User: The target is a UPF0758 family protein from Gammaproteobacteria.

Target sequence: MSERYSEYFSPVTPITKDAFKTRPCSLPLSHPDFKRPLASEVKALRKILGFSQADLGRLAGKRVTSKGCSHVRKWETDENKSEHRSIDLGVWRMMLYCAGVCSIGDDLDFIYNH

Starting antibody Fv: VH: EVQLEQSGAELMKPGASVKISCKATGYTFTSYFMEWIKQRPGHSLEWIGEILPFRGKTYYNEKVKGKVTFTADASSNTAYMQLSSLTSEDSAVYYCARSGHDKHYWGQGTTLTVSS VL: DIELTQSPATLSVTPGDSVSLSCRASQSVENVLHWYQQKSHESPRLLIKYAKTRDSGIPSRFSGSGSGTDFTLSINSVETEDFGVYFCQQTFKEPLTFGGGTKLDIK

This is the structural model for those sequences.
Amino acid sequence: MSERYSEYFSPVTPITKDAFKTRPCSLPLSHPDFKRPLASEVKALRKILGFSQADLGRLAGKRVTSKGCSHVRKWETDENKSEHRSIDLGVWRMMLYCAGVCSIGDDLDFIYNH
Amino acid sequence: EVQLEQSGAELMKPGASVKISCKATGYTFTSYFMEWIKQRPGHSLEWIGEILPFRGKTYYNEKVKGKVTFTADASSNTAYMQLSSLTSEDSAVYYCARSGHDKHYWGQGTTLTVSS
Amino acid sequence: DIELTQSPATLSVTPGDSVSLSCRASQSVENVLHWYQQKSHESPRLLIKYAKTRDSGIPSRFSGSGSGTDFTLSINSVETEDFGVYFCQQTFKEPLTFGGGTKLDIK
């Protein structure tokens, strides 16, 4: 598996937390090879964590109703759709921390050594 | 530092149930998956499944469906694996393990012996 | 399920020899494959993660290579402390699976 995962076509969506570790979306946010997670990756990691869309919305500080969270739904909408919105990168890092893909200590070490 | 301490050896009769514990220290228990692994004598390691203690999200190997139940108690930082309807094929060493981004920690193992 | 086939099943060597242990996956696991060492009466010890990366504190005589379906653990100049069983594990797809192991016997 390549460490540089910069192309957008036909990447296998990770279905385990370890498979996420090697993806560009799991790199520190200031890493030059970092790439924003795809909508499919946001959904996959949420499912790995066992979060409902409402759970993720609460983690993100977004408005949550009995119907769920529209922000999360839009983050998980295919990038081709006009309703798609990019996930807040801070929220994405929190999800990675929750899954054990990375830790805040690792991110701090990165910024101090780079 | 990170330590996983498992409950002691168990000697059980066929048909019984047993609950094996794994107490975690040195990290935020609710934030990491806890893995459970079985090793029968002379056999390889077999992944049983995992639990994320935050919401009790569990994943089971289909081969153990109906045999195994994972639980977690955040107040005591302890994960549990219950095995039901024990048979001699359940005799094994059982490990808990925390796997994460770049560090892996294993419990010392719990030996289960099922004999009539 | 992704099956991992390890070979050889047993390998007998003299200290100082260099050896290679094979792990073959039934379908691609990319690089999400790890190597463990297990000595008698001990928990497994992580050696190599993500096919090629040594875990902290692992001697440089251990190295990993491969990707996709074919993986190799190499031990350069085997030492007497290296005896035991070596397992590969994939964590790319559930269920997570281990290979059958290679027993390294050292005279």

Advisor: All structures and binding outcomes here are computed predictions, with no affinity measurements behind them.

User: With each chain numbered sequentially, H: and L: marking the heavy and light chains, and target residues unprefixed, what does H:F33Y do?

Advisor: Predicted binding is greatly reduced. H:F33, in CDR-H1, rests against K17 and I48, and the tyrosine variant has no reliable pose. The added hydroxyl may be hard to accommodate there.

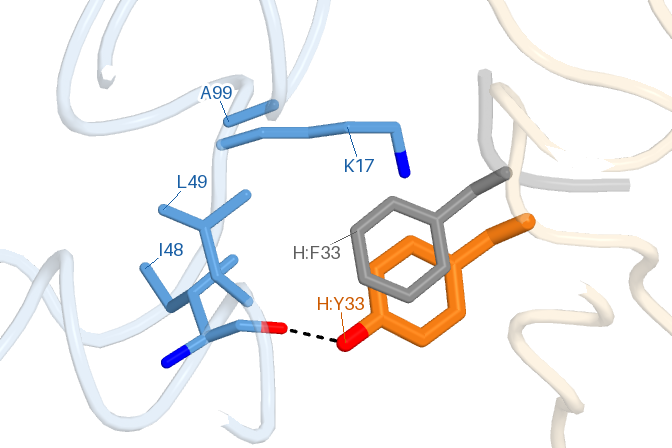
H:F33Y near K17, I48 and L49, with the old side chain gray, the new one orange and target residues blue. Throughout, dashed lines are the polar contacts of just the one model drawn; a bond that most other predictions lack is treated as absent in the text.

User: What about H:K57R, H:Y59L, L:N31H and L:L96F together?

Advisor: Predicted binding is essentially unchanged, so the starting design remains the running best. H:R57 trades the lysine's contact with G50 for a hydrogen bond to the K47 backbone, while H:L59 loses the tyrosine's bonds to the K47 and I48 backbones. L:F96 settles against T16, and L:H31 finds no stable partner. Gains and losses may cancel.

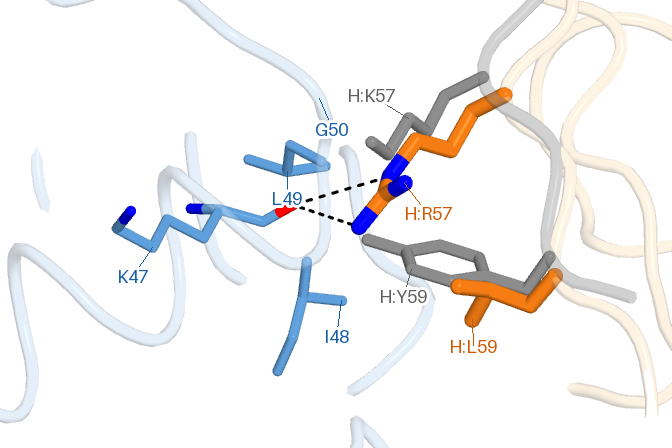
H:K57R and H:Y59L beside K47, I48, L49 and G50.

User: How does L:E30I fare?

Advisor: It sharply reduces predicted binding. L:E30 in CDR-L1 forms a salt bridge with R23, which an uncharged isoleucine cannot replace. The variant cannot be placed with confidence, suggesting that this charge pair matters.

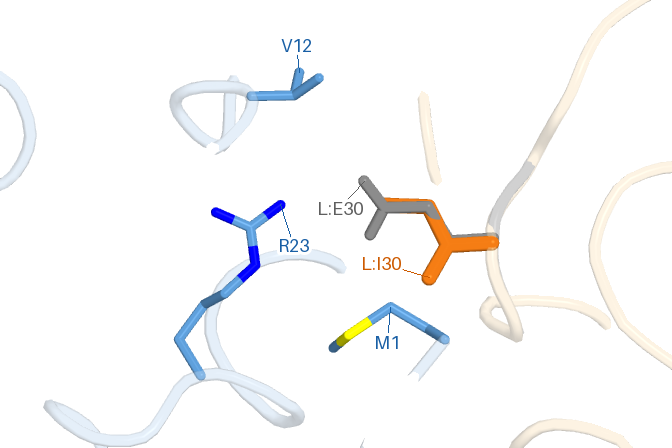
L:E30I overlaid on the earlier pose, near M1, V12 and R23.

User: And L:T91G?

Advisor: Predicted binding is greatly reduced. L:T91 in CDR-L3 lies against D18 and hydrogen bonds to it, while its backbone bonds to T16. No dependable pose emerges with glycine, which removes the side chain and may also loosen the loop.

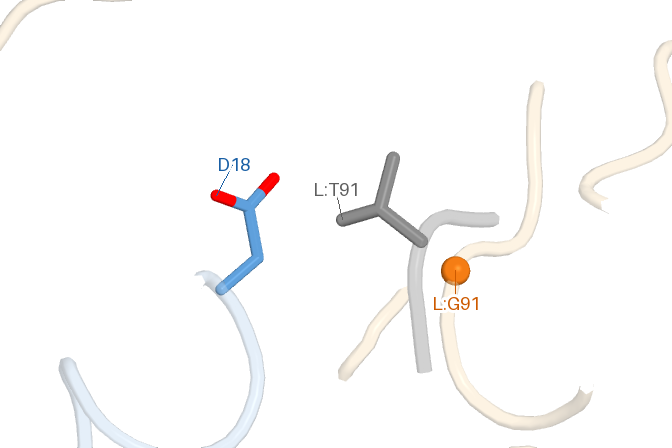
L:T91G overlaid on the earlier pose, beside D18.

User: What happens with H:F33M, H:K57T, L:V32A and L:Y50Q?

Advisor: The combination strongly reduces predicted binding. In the running best, H:F33 meets K17 and I48, H:K57 meets G50, L:V32 covers D18 and A19, and L:Y50 lies across D18, K21 and T22. Losing two rings and shortening two other side chains probably strips away packing, but the new pose is uncertain and no single edit can be blamed.

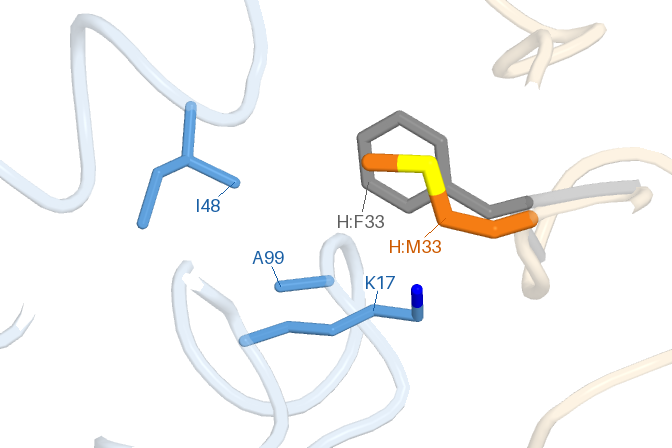
H:F33M overlaid on the earlier pose, near K17, I48 and A99.

User: What does H:H101R do in CDR-H3?

Advisor: Predicted binding is reduced. The histidine nestles among K21, V101, C102 and S103, with a hydrogen bond to D106 and a backbone bond to G100. Arginine only grazes K21, G100 and S103, although neighbouring H:G100 gains a backbone bond to K21. A ring may fit here better than a flexible, positive side chain beside a lysine.

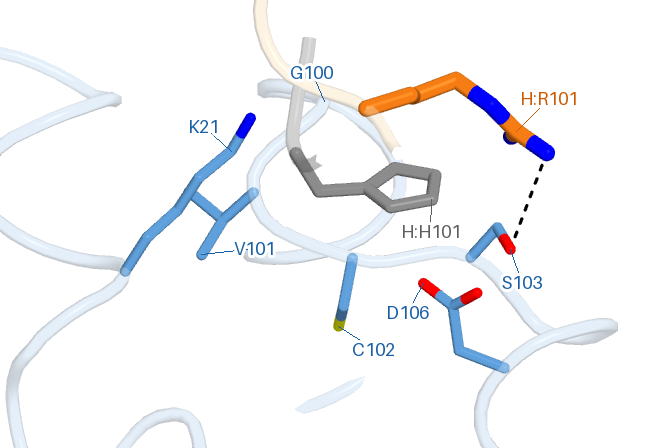
H:H101R with K21, G100, V101, C102, S103 and D106.

User: Suppose H:F33L, H:L52Y, H:F54L and L:V32Q are combined?

Advisor: Predicted binding is much reduced. All four original residues provide nonpolar packing: H:F33 against K17 and I48, H:L52 against L49, H:F54 against F51, and L:V32 against D18 and A19. Altering their shape and polarity may spoil that fit, but without a trustworthy pose the cause stays open.

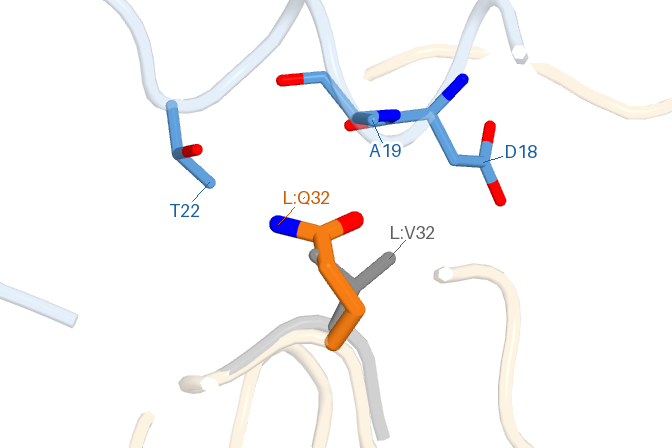
L:V32Q overlaid on the earlier pose, near D18, A19 and T22.

User: What about H:F54Y alone?

Advisor: This edit greatly reduces predicted binding. H:F54 in CDR-H2 sits against F51, pairing two nonpolar rings. The tyrosine variant has no reliable placement; perhaps its hydroxyl crowds the site or is buried without a partner.

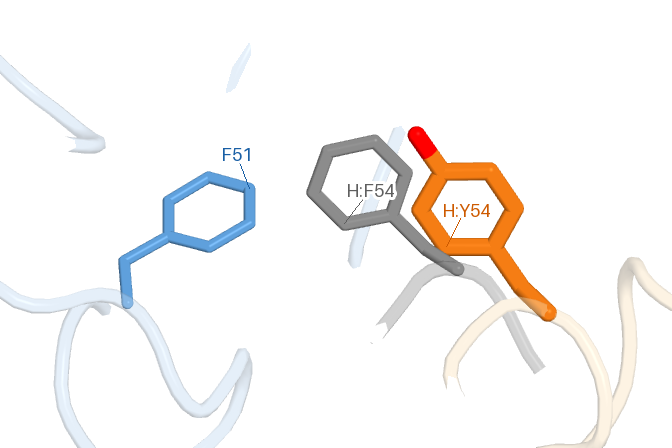
H:F54Y beside F51.

User: How does L:K93L compare with the running best?

Advisor: Predicted binding is about the same, and the edit is not kept. Lysine and leucine both lean on I15, so this CDR-L3 contact does not appear to need a positive charge.

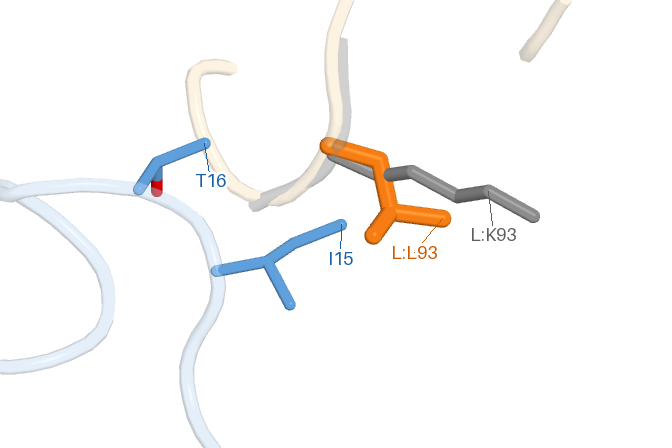
L:K93L near I15 and T16.

User: And the neighbouring edit, L:E94Y?

Advisor: Predicted binding is improved, making this the running best. The glutamate only brushes T16, whereas tyrosine packs against it, and its broad ring plausibly covers the threonine better than a charged carboxylate can. Elsewhere, H:Y59 loses its packing with I48 and H:H101 with V101, while H:R55 is no longer close to the similarly charged R58.

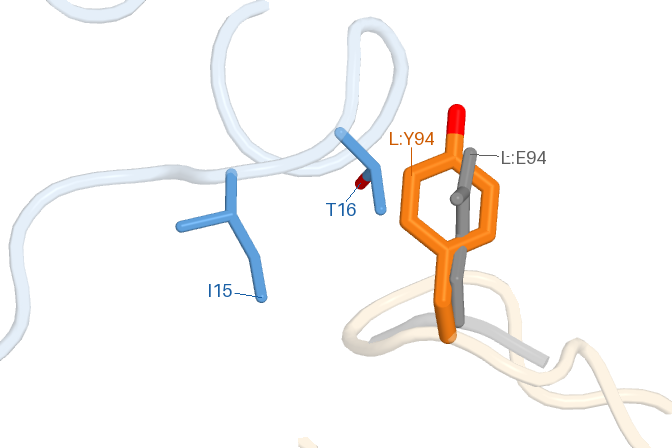
L:E94Y near I15 and T16.

User: What does H:S31A do on that background?

Advisor: It leaves predicted binding essentially unchanged and is not carried forward. The CDR-H1 serine skims Y97 through G100, and alanine skims only C98. The hydroxyl seems to contribute little.

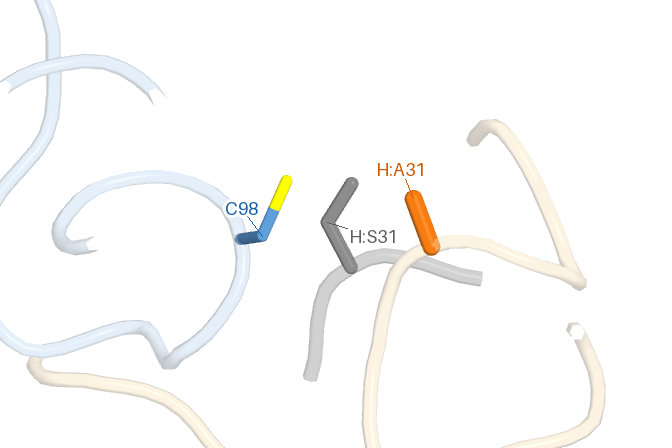
H:S31A beside C98.

User: What comes of H:Y59L, H:S99R, L:V32L and L:F92D?

Advisor: Predicted binding is sharply reduced. In the running best, H:Y59 hydrogen bonds to the I48 backbone and H:S99 to K17, while L:V32 touches D18 and A19, and L:F92 touches V12 and A19. The variant's pose is unresolved. Arginine near K17 or aspartate near D18 could cause repulsion, but this trial isolates neither.

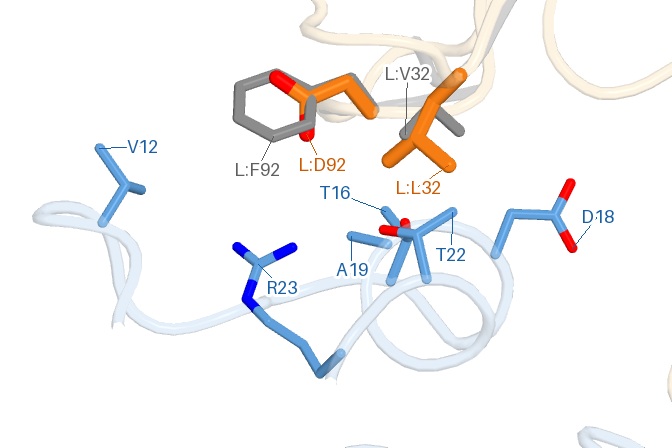
L:F92D and L:V32L overlaid on the earlier pose, near V12, T16, D18 and A19.

User: What about L:F92N by itself?

Advisor: It improves predicted binding and joins L:E94Y in the running best. Phenylalanine packs against V12 and A19 and makes a backbone hydrogen bond to T16, whereas asparagine only lightly contacts I15, T16 and A19. These local changes do not explain the gain. Farther away, H:H101 recovers its packing with V101 and its bond to D106, so the smaller residue may let the Fv seat differently.

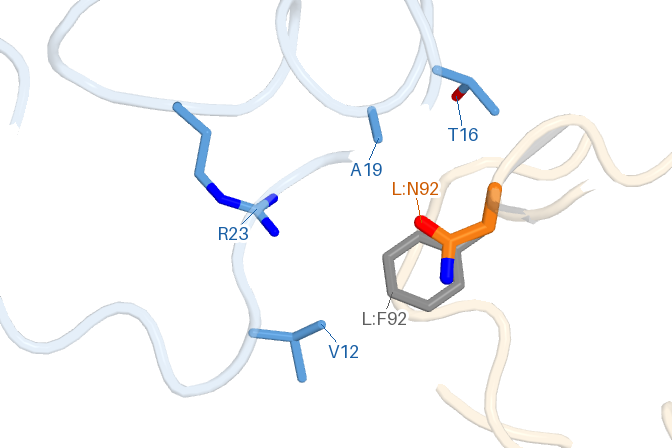
L:F92N with V12, T16, A19 and R23.

User: How does H:F33Y behave in this running best?

Advisor: Predicted binding is reduced, so phenylalanine stays. Tyrosine retains the contacts with K17 and I48 and adds a hydrogen bond to the I48 backbone, leaving the loss unexplained by contacts alone. Pulling the hydroxyl out of water may cost more than the bond returns, which would fit both trials of this edit.

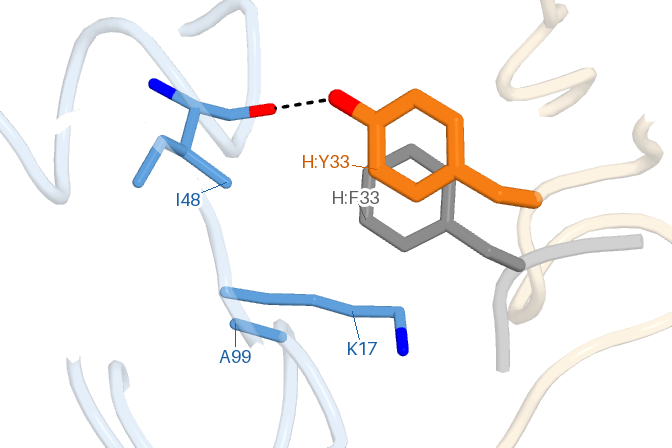
H:F33Y with K17, I48 and A99.

User: What happens with H:S31R, H:S99R, L:Y50W and L:T91W?

Advisor: Together they greatly reduce predicted binding. H:S31 is peripheral, but H:S99 hydrogen bonds to K17, and both L:Y50 and L:T91 hydrogen bond to D18. Every replacement is bulkier, and no convincing pose results. Crowding around K17 and D18 is plausible, though the edits' separate effects are unknown.

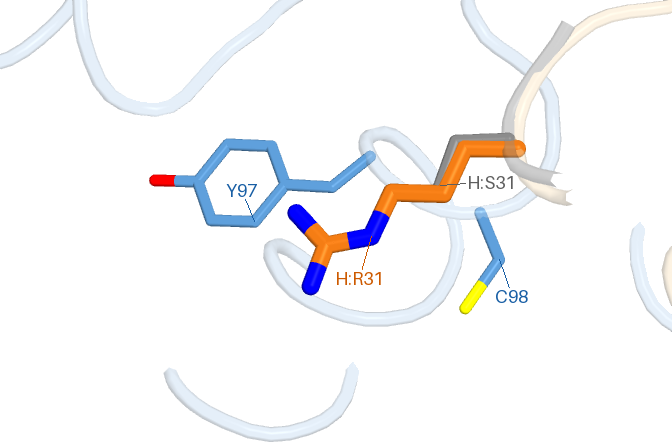
H:S31R overlaid on the earlier pose, near Y97 and C98.

User: And H:L52F?

Advisor: Predicted binding is effectively unchanged, so the running best stands. Phenylalanine keeps this CDR-H2 position against L49 and also reaches C98, and H:Y59 gains a bond to the K47 backbone. However, H:Y32 loses its packing with G100 and H:H101 its bond to D106, possibly offsetting those gains.

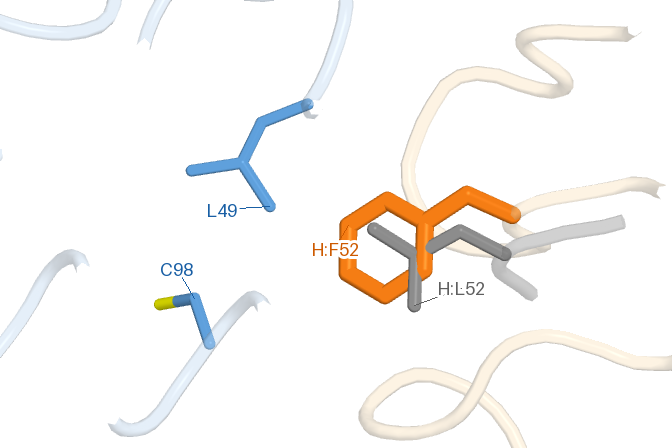
H:L52F with L49 and C98.

User: What does H:S31I do?

Advisor: Predicted binding stays about level, and serine is retained. Isoleucine just grazes C98, where serine skims Y97 through G100, and H:Y32 loses its packing with G100. As with alanine, a nonpolar side chain seems to find little to grip here.

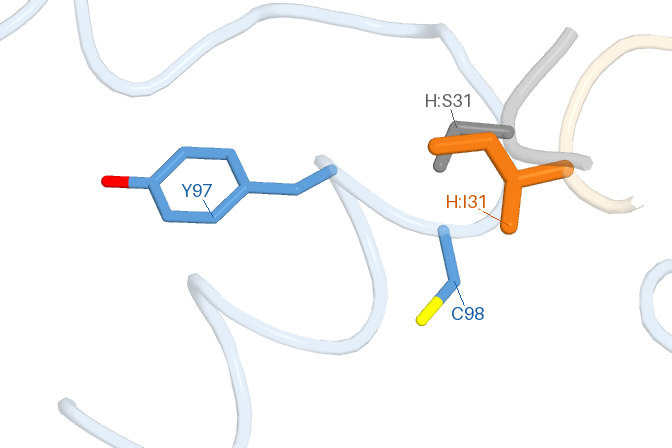
H:S31I near Y97 and C98.

User: How do H:L52F, H:H101Y, L:N31I and L:K93G fare together?

Advisor: Predicted binding is improved, and all four enter the running best. H:F52 adds C98 to the L49 contact. H:Y101 stays against K21 and makes a backbone bond with G100, but gives up the histidine's contacts with V101, C102, S103 and D106. L:I31 packs against T22, which asparagine only brushes, while L:G93, like the lysine, hardly engages I15 and T16. Elsewhere, H:E50 regains a salt bridge with K17, and H:Y32 loses its packing with G100. Better coverage of K21 and T22 may help, but no edit can take the credit, and H:L52F alone is neutral.

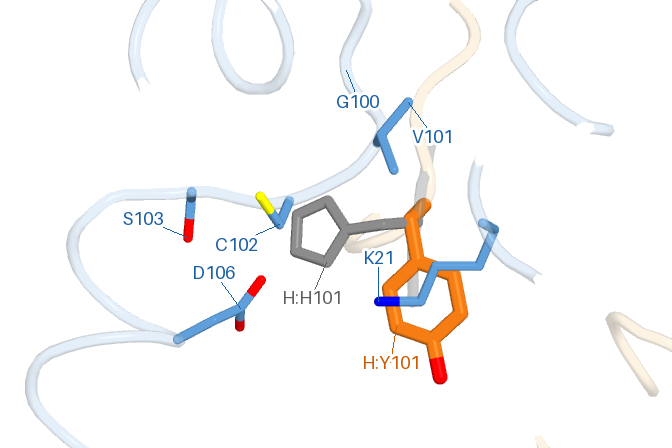
H:H101Y with K21, G100, V101, C102, S103 and D106.

User: Which design is best overall?

Advisor: The one carrying H:L52F, H:H101Y, L:N31I, L:F92N, L:K93G and L:E94Y. Its predicted binding is greatly improved over the start, and its interface is modelled with confidence.

Final Fv: VH: EVQLEQSGAELMKPGASVKISCKATGYTFTSYFMEWIKQRPGHSLEWIGEIFPFRGKTYYNEKVKGKVTFTADASSNTAYMQLSSLTSEDSAVYYCARSGYDKHYWGQGTTLTVSS VL: DIELTQSPATLSVTPGDSVSLSCRASQSVEIVLHWYQQKSHESPRLLIKYAKTRDSGIPSRFSGSGSGTDFTLSINSVETEDFGVYFCQQTNGYPLTFGGGTKLDIK

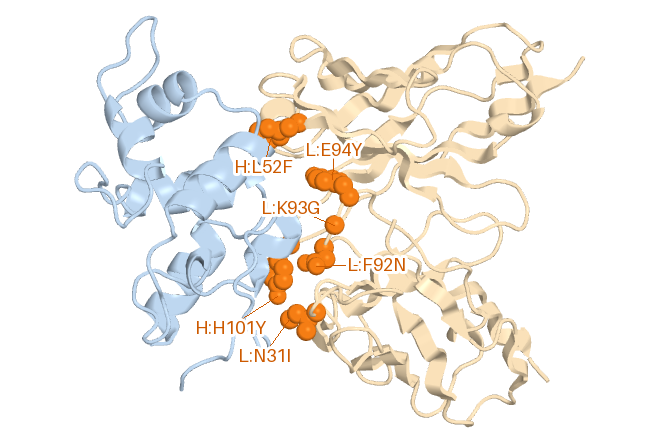
The whole final complex, with the target pale blue, the binder pale orange and side chains that differ from the start as orange spheres.

User: What does this target want from a binder?

Advisor: The predictions favor complementary polar partners along the stretch from T16 to R23. Acidic H:E35 and H:E50 and the small hydroxyl of H:S99 surround K17, L:T91 and L:Y50 hydrogen bond to D18, and acidic L:E30 pairs with R23. Around these, they favor aromatic or aliphatic packing: L:Y94 on T16, L:V32 on D18 and A19, H:Y101 on K21 and L:I31 on T22, although the last two are supported only as part of a combination.

At the second patch, they favor phenylalanine at H:33 against I48 and at H:54 against F51, with leucine or phenylalanine at H:52 against L49. H:R55 pairs with D55, and H:Y59 bonds to the nearby target backbone. H:31 and L:93 appear tolerant, and L:92 does better with asparagine than phenylalanine.

The predictions disfavor tyrosine at H:33 or H:54, arginine at H:101, isoleucine in place of the acid at L:30, and glycine at L:91. Arginine at H:99 and replacements of L:V32 also warrant caution, though they appear only alongside other edits.